Q: The target is a quercetin dioxygenase-like cupin family protein from Actinomycetes, with this sequence: MPEIPKLTHVVIDTVETSDIAPGIVRRGLPGGALAARAFDFAPGTTWPEPDHHATDELIYVAEGELLDNGQTFPAGSFLHYHPGSVHQPGTRTGTRILVFSLPHPTPAT

The starting nanobody, numbered sequentially along its chain, is: QVQLVETGGGLVQAGGSLRLSCAASGNILRKYAMGWFRQAPGKQRELVAAITRGGTPSYADSVKGRFTISRDNTKGSVYLQMNSLKPEDTAVYYCAAITISLSEPLEEYWGRGTQVTVSS

Computed backbone of the complex, before any changes:
């Protein structure tokens, strides 16, 4: 049988939120084999603790600006945090970021 | 495998105090941030207080200065001290454990809730 491409379409604002911390909400997005999600940060908020990750983390700043590691990243920024990076992103004015990663299996140690 | 059990709810007069407790099974307090949510009838559930694995608290504006979240990793418990209670604080209060990670999948675990009723 011929292959028929399938599409999953969501409007991000309609996706249910999960509260991560006061002023920070998460929306799970369809990503297939990738983990895809959006985070909305209210003005003046910062991720509640340093974020550690063992795999590549891709961040797109969709709205506002992201403060991270002493730098400011405006809307339209695309960020690649390499494996083993540690960061604690925040915002002065509010931001929406899209985050993409591969699911990480637990390391042997 | 994660179980959360809330206690300490009840009826209290406005201006009074209550202390909620959340007993957590296993060693989950070292793995997860903990939060207290509330839901009044006909309203959406809202986060009122959270505490990181390292013990840093945060609060919704509506409860700042009145509520205090704390954790005792030795006892496996999380607490919400609620002072200067108002009728608007009337709700079912839920304890939750949540993954704090930009990259990792979300894990959420919820207790069954405890009723808090503040009379005028």
């Amino acid at each position: 049988m011929p292959e028929i491409p399938k599409l999953t379409h969501v409007v991000i604002d309609t996706v249910e939120t999960s509260d991560i911390a006061p002023g920070i909400v998460r929306r799970g997005l369809p990503g297939g084999a990738l983990a895809a999600r959006a985070f909305d940060f209210a003005p003046g908020t910062t991720w509640p603790e340093p974020d550690h990750h063992a795999t590549d983390e891709l961040i797109y700043v969709a709205e506002g600006e992201l403060l991270d590691n002493g730098q400011t990243f405006p809307a339209g920024s695309f960020l690649h945090y390499h494996p083993g990076s540690v960061h604690q992103p925040g915002t002065r004015t509010g931001t929406r970021i899209l985050v993409f990663s591969l699911p990480h299996p637990t390391p042997a140690t | 495998q994660v179980q959360l059990v809330e206690t300490g709810g009840g009826l209290v007069q406005a201006g009074g105090s209550l202390r909620l407790s959340c007993a957590a099974s296993g060693n989950i307090l070292r793995k997860y941030a903990m939060g207290w949510f509330r839901q009044a009838p006909g309203k959406q559930r809202e986060l009122v207080a959270a505490i990181t694995r390292g013990g840093t608290p945060s609060y919704a504006d509506s409860v700042k200065g009145r509520f205090t979240i704390s954790r005792d990793n030795t006892k496996g418990s999380v607490y919400l001290q609620m002072n200067s209670l108002k009728p608007e604080d009337t709700a079912v209060y839920y304890c939750a454990a949540i993954t704090i990670s930009l990259s990792e999948p979300l894990e959420e675990y919820w207790g069954r809730g405890t009723q808090v009723t503040v009379s005028s």

A: All structures and binding effects here are computer predictions rather than measurements.

Q: What does S101Y do in the nanobody's CDR3?

A: It is predicted to weaken binding sharply. The serine only grazes the target's F39, W47 and D51, and with tyrosine the model finds no reliable pose. There may be too little room for a ring.

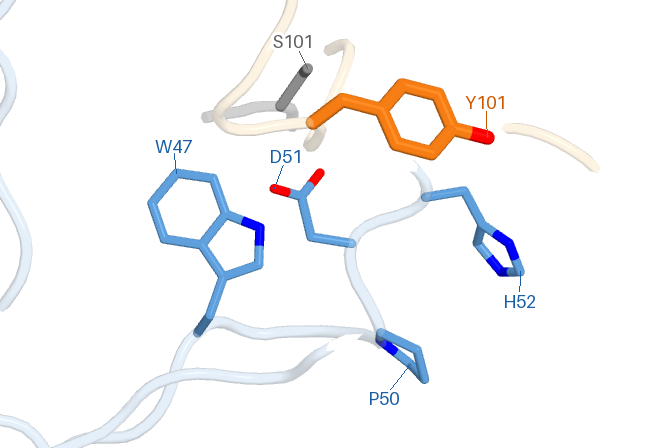
S101Y near W47, P50, D51 and H52, with the old side chain gray, the new one orange and target residues blue. Here and below, any dashes link polar atoms that lie close in one sampled model; the text goes by what most predictions agree on, which may be fewer bonds.

Q: How does A50T in CDR2 fare?

A: Predicted binding strengthens, making this the best design so far. Alanine just brushes the target's P22, while threonine also reaches I20 and A21. The contacts remain light, but the larger side chain may fill a small gap.

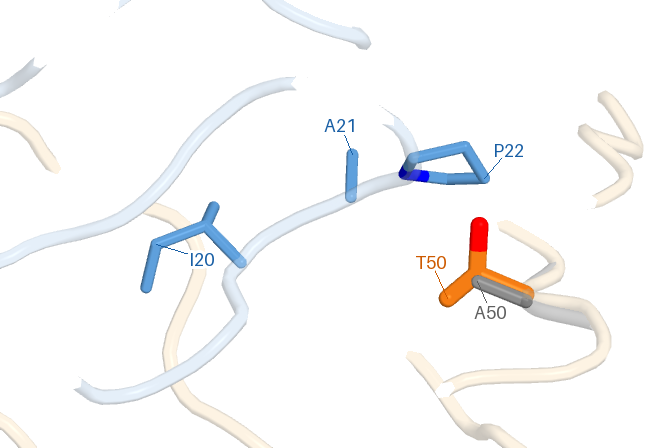
A50T beside target I20, A21 and P22.

Q: With T50 kept, what about S58V in CDR2 plus L102Y in CDR3?

A: This design is far less likely to bind, by the model, and has no dependable pose. Beforehand, S58 rests on the target's P22. L102 nestles against target F39, W47, D51, E57 and P89, while its backbone hydrogen-bonds to R37 and D51. Tyrosine could overfill that pocket, though the paired swaps leave the cause open.

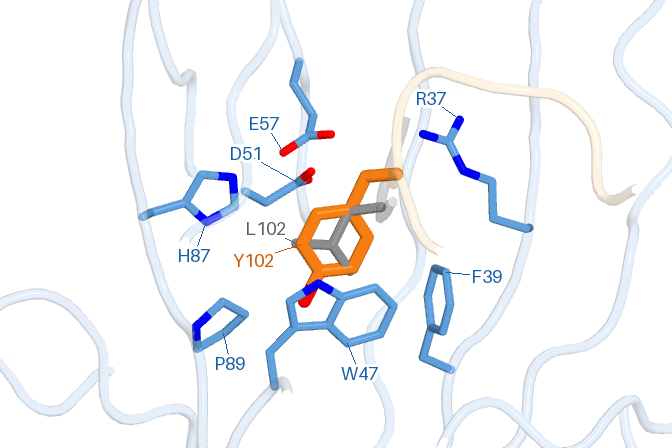
L102Y among target R37, F39, W47, D51, E57, H87 and P89.

Q: And T52Q in CDR2?

A: The model predicts much weaker binding. Glutamine lies against the target's P48 and E49, as threonine does. Elsewhere, the nanobody's S103 gains a backbone hydrogen bond to target E57, but its I98 and I100 lose contact with I20 and E49, respectively. The longer side chain may nudge CDR3 out of place.

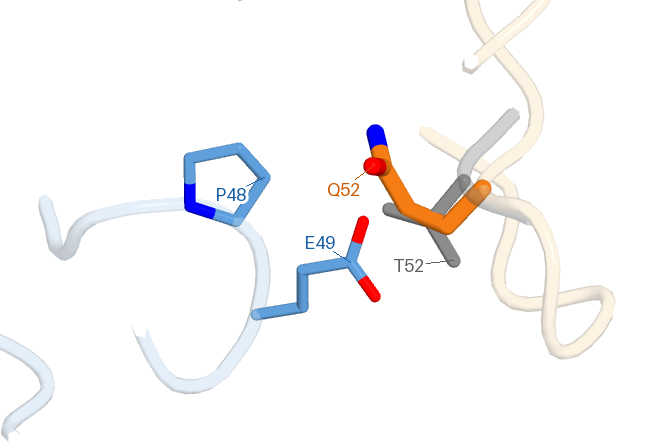
T52Q beside target P48 and E49.

Q: What happens when S58V is paired with E108R in CDR3?

A: Together they are predicted to weaken binding. Valine stays on the target's P22, and arginine hydrogen-bonds to the backbone of D19, which glutamate only skims. However, the nanobody's R53 loses its salt bridge to target E49, and I98 and I100 lose their contacts with I20 and E49. Those losses may outweigh the new bond.

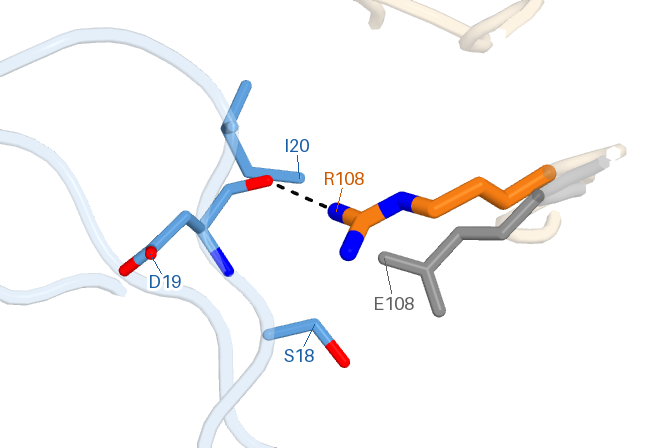
E108R near target S18, D19 and I20.

Q: How does T99I in CDR3 turn out?

A: Predicted binding falls steeply. Threonine hardly touches the target's I20, isoleucine makes no lasting contact, and the neighboring I100 slips off target E49. The threonine may help shape the loop, since its direct contact explains little.

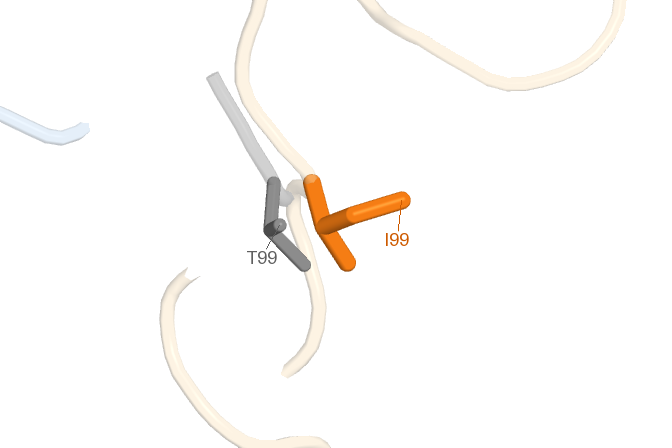
T99I, with no target residue close enough to draw.

Q: What about E108T?

A: By the model, this design is less likely to bind. Threonine gives up glutamate's faint contact with the target's S18 and D19. The nanobody's I98 and I100 again lose I20 and E49, and its S103 loses a backbone hydrogen bond to target S101, suggesting an effect that spreads along CDR3.

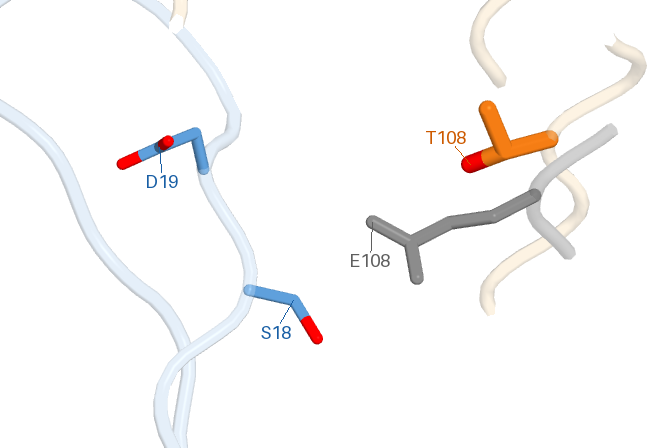
E108T near target S18 and D19.

Q: What does S58I do?

A: Predicted binding is about the same, so A50T alone remains the best design so far. Isoleucine keeps the target's P22 and adds P48, both suitable partners for a nonpolar side chain. That gain may be offset as the nanobody's I98 and I100 come away from I20 and E49.

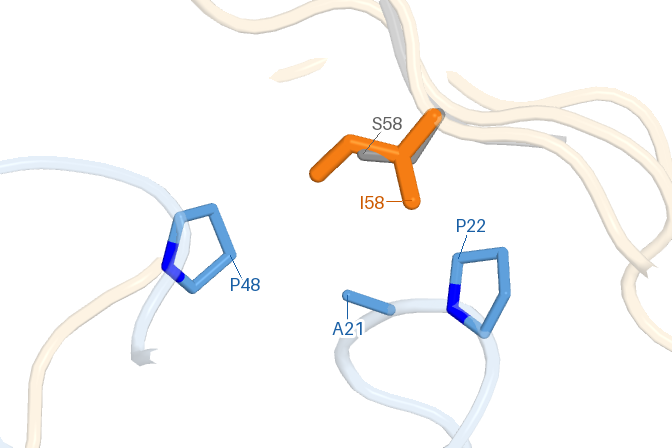
S58I near target A21, P22 and P48.

Q: And I100L in CDR3?

A: This swap is predicted to strengthen binding and joins A50T in the best design so far. Leucine lies against the target's W47, P48 and E49, just as isoleucine does. The nanobody's T50 now settles onto target P22, although L102 loses E57. Branching farther from the backbone may let leucine fit more comfortably.

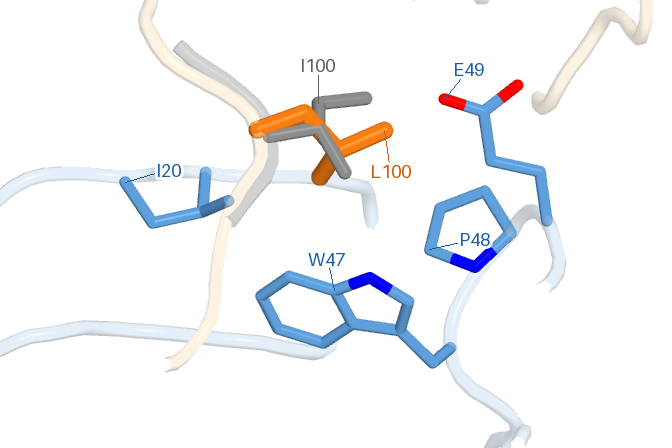
I100L near target I20, W47, P48 and E49.

Q: On that background, what does E108R do alone?

A: It leaves predicted binding essentially unchanged and is not kept. Glutamate grazes the target's S18, arginine grazes S18 and D19, and the nanobody's framework residue F37 loses contact with D19. Charge seems to matter little at this peripheral position.

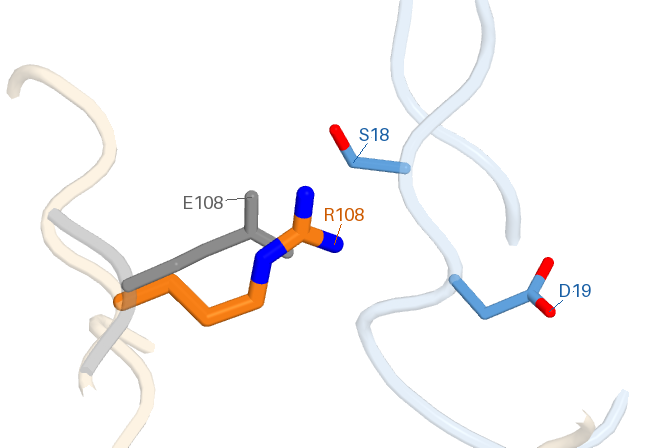
E108R beside target S18 and D19.

Q: How do L102F and L106R, both in CDR3, fare together?

A: Binding becomes far less likely, by the model, which cannot settle on a pose. L102 normally fills the pocket by the target's F39 and W47, and L106 leans on target R26. A ring could crowd the pocket, or arginine could repel R26, and this design cannot distinguish the two.

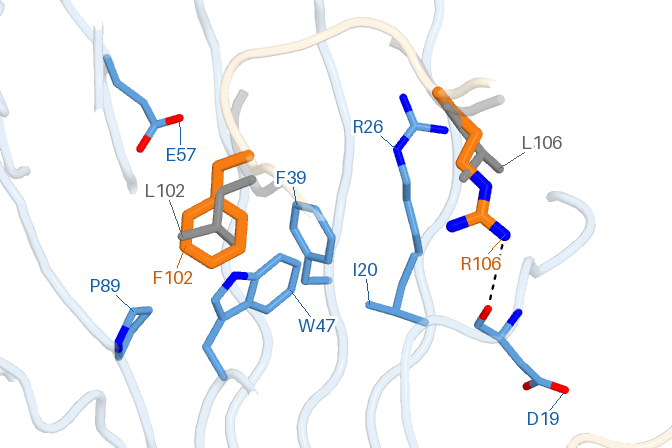
L102F and L106R with target D19, I20, R26, F39, W47, E57 and P89.

Q: What about S58V by itself?

A: Predicted binding holds about level, and serine stays. Valine adds the target's P48 to P22, while the nanobody's T50 loses P22 and L100 loses E49. This tolerance points toward L102Y as the trouble in their earlier pairing, although the background now differs.

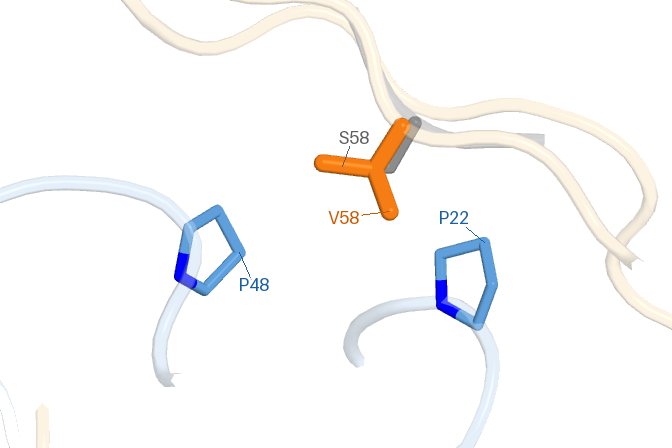
S58V beside target P22 and P48.

Q: What follows from R53N in CDR2?

A: Weaker binding is predicted. Both residues only brush the target's E49 here, but the nanobody's T50 and L100 lose their contacts with P22 and E49. Arginine forms a salt bridge to E49 in the starting design, so its positive charge may help even at a distance.

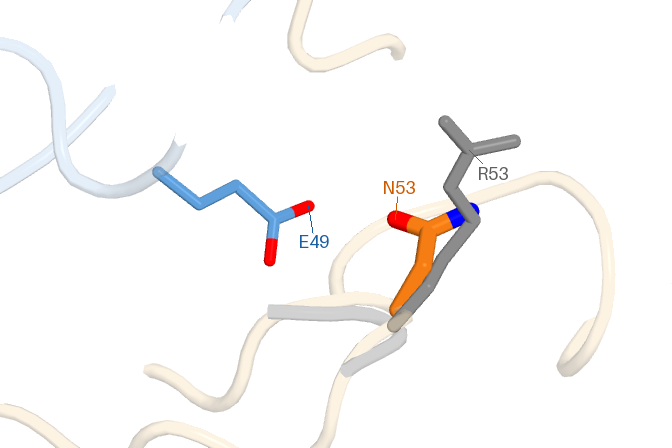
R53N near target E49.

Q: And E108P?

A: The model expects a large loss of binding and gives no trustworthy pose. Glutamate scarcely touches the target's S18, so that contact is an unlikely explanation. Proline restricts the backbone and lacks an amide hydrogen, which may distort the base of CDR3.

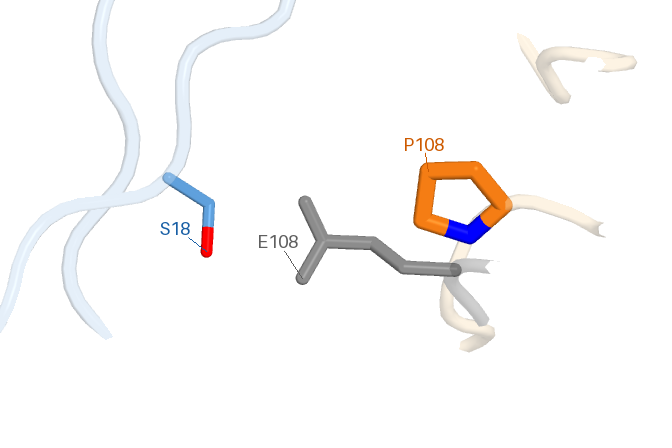
E108P near target S18.

Q: What do A33S in CDR1 and G54R in CDR2 do together?

A: The pair is predicted to strengthen binding, and both enter the best design so far. Position 33 makes no lasting target contact before or after. Glycine skims the target's E49, and arginine skims E49 and H52. Meanwhile, the nanobody's T52 loses P48, and L102 loses its backbone hydrogen bond to D51. These contacts do not explain the gain, and neither swap can be credited alone.

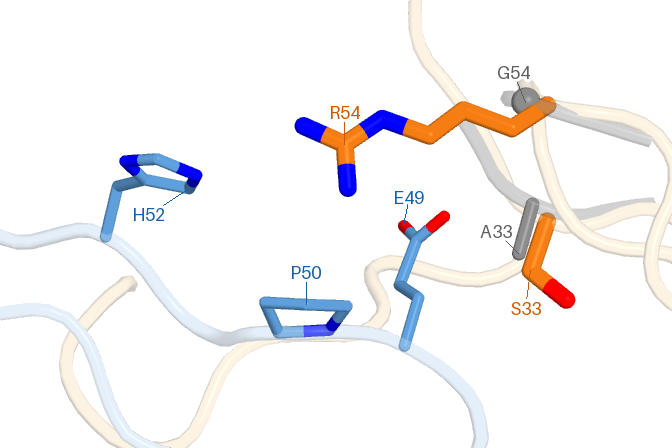
G54R and A33S with target E49, P50 and H52.

Q: From there, what does L102V do?

A: It is predicted to weaken binding greatly. Valine keeps the target's W47 and D51 and picks up H53 and V99, but loses F39, E57 and P89. Its backbone regains the bond to D51, while the nanobody's S103 trades a hydrogen bond to target S101 for one to H53. The shorter side chain probably cannot fill the pocket as leucine does.

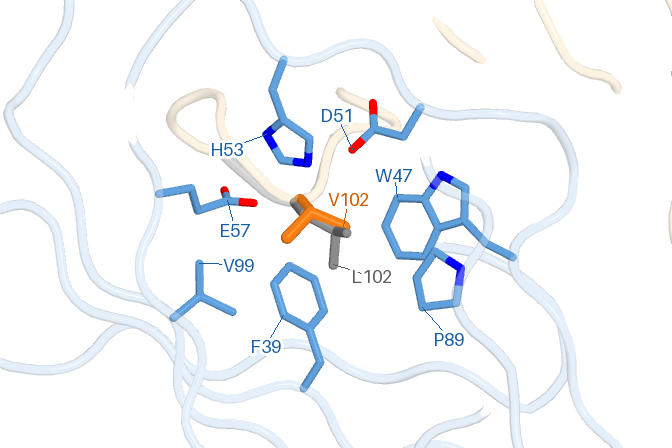
L102V among target F39, W47, D51, H53, E57, P89 and V99.

Q: How about T56Y in CDR2 with L106P in CDR3?

A: This design is much less likely to bind, by the model. Threonine grazes the target's P48, whereas tyrosine rests on E49. Proline keeps leucine's contact with target R26, and the nanobody's E108 gains a salt bridge to R26. The added contacts do not explain the decline, which could reflect backbone strain from proline or the bulk of tyrosine.

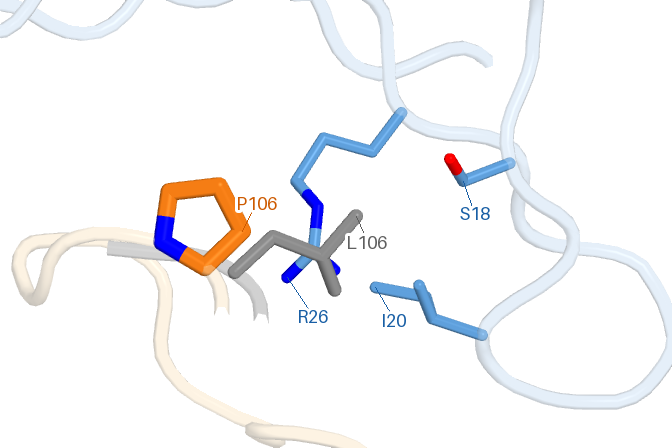
L106P near target S18, I20 and R26.

Q: What does R54T change?

A: Predicted binding barely moves, so arginine stays. Threonine hydrogen-bonds to the target's E49, replacing arginine's light contacts with E49 and H52. A positive charge therefore seems unnecessary here.

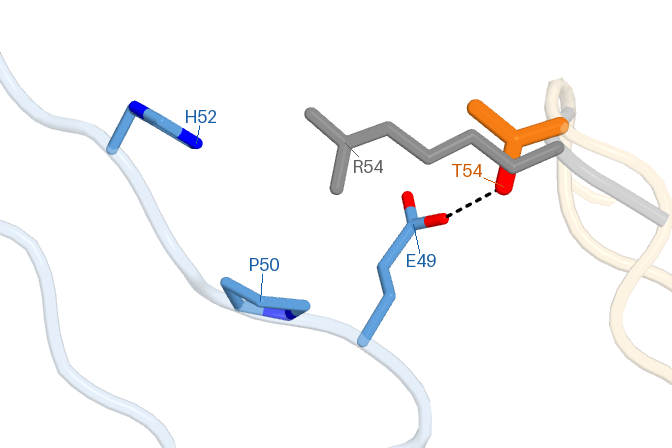
R54T near target E49, P50 and H52.

Q: And L100V?

A: The prediction is weaker binding. Valine keeps the target's W47 and P48 and adds I20. The nanobody's T52 also regains P48, R53 its salt bridge to E49, and L102 its backbone bond to D51. These gains do not account for the result, but valine branches next to the backbone, as isoleucine does, and that shape may fit less well.

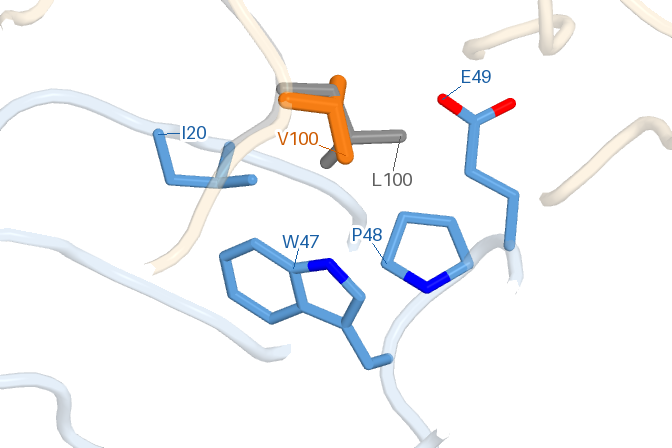
L100V near target I20, W47, P48 and E49.

Q: Which design is best overall?

A: The one carrying A33S, A50T, G54R and I100L is predicted to bind far more strongly than the start, with a confidently modelled interface. Its sequence is: QVQLVETGGGLVQAGGSLRLSCAASGNILRKYSMGWFRQAPGKQRELVATITRRGTPSYADSVKGRFTISRDNTKGSVYLQMNSLKPEDTAVYYCAAITLSLSEPLEEYWGRGTQVTVSS

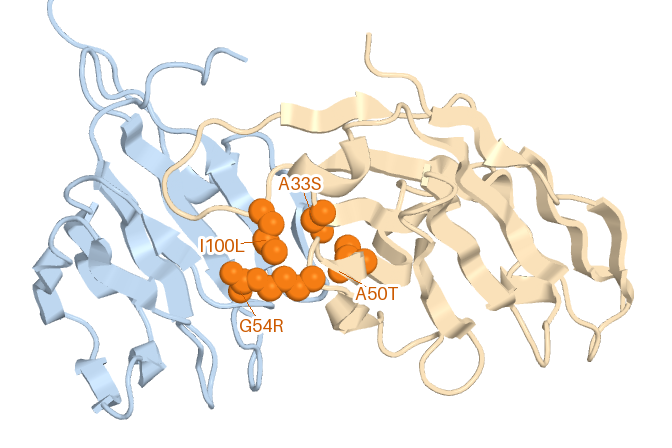
The final complex, with the target pale blue, the nanobody pale orange and the changed side chains as orange spheres.

Q: What does this target want from a binder?

A: The predictions favor a CDR3 with closely fitting aliphatic side chains. Leucine at 102 occupies the pocket around the target's F39, W47 and P89, and leucine at 100 covers W47 and P48. The nanobody's I98 meets target I20, and L106 meets R26. Hydrogen bonds join the backbone of L102 to target R37, and S103 to target R37, E57 and S101.

Alongside that loop, the nanobody's F37, L47, T50 and S58 cover the target's stretch from D19 to P22. Near target E49, the predictions favor a hydrogen-bonding threonine at 52 and arginine at 53, while 54 accepts arginine or threonine. Position 58 also tolerates valine or isoleucine.

They disfavor tyrosine at 101, isoleucine at 99, glutamine at 52, valine at 100 or 102, and proline or threonine at 108. Rings at 102 and replacements for L106 also look risky, though they appear only in paired swaps. Throughout, extra contacts are a poor guide to predicted binding, and preserving the fit of CDR3 appears to matter more.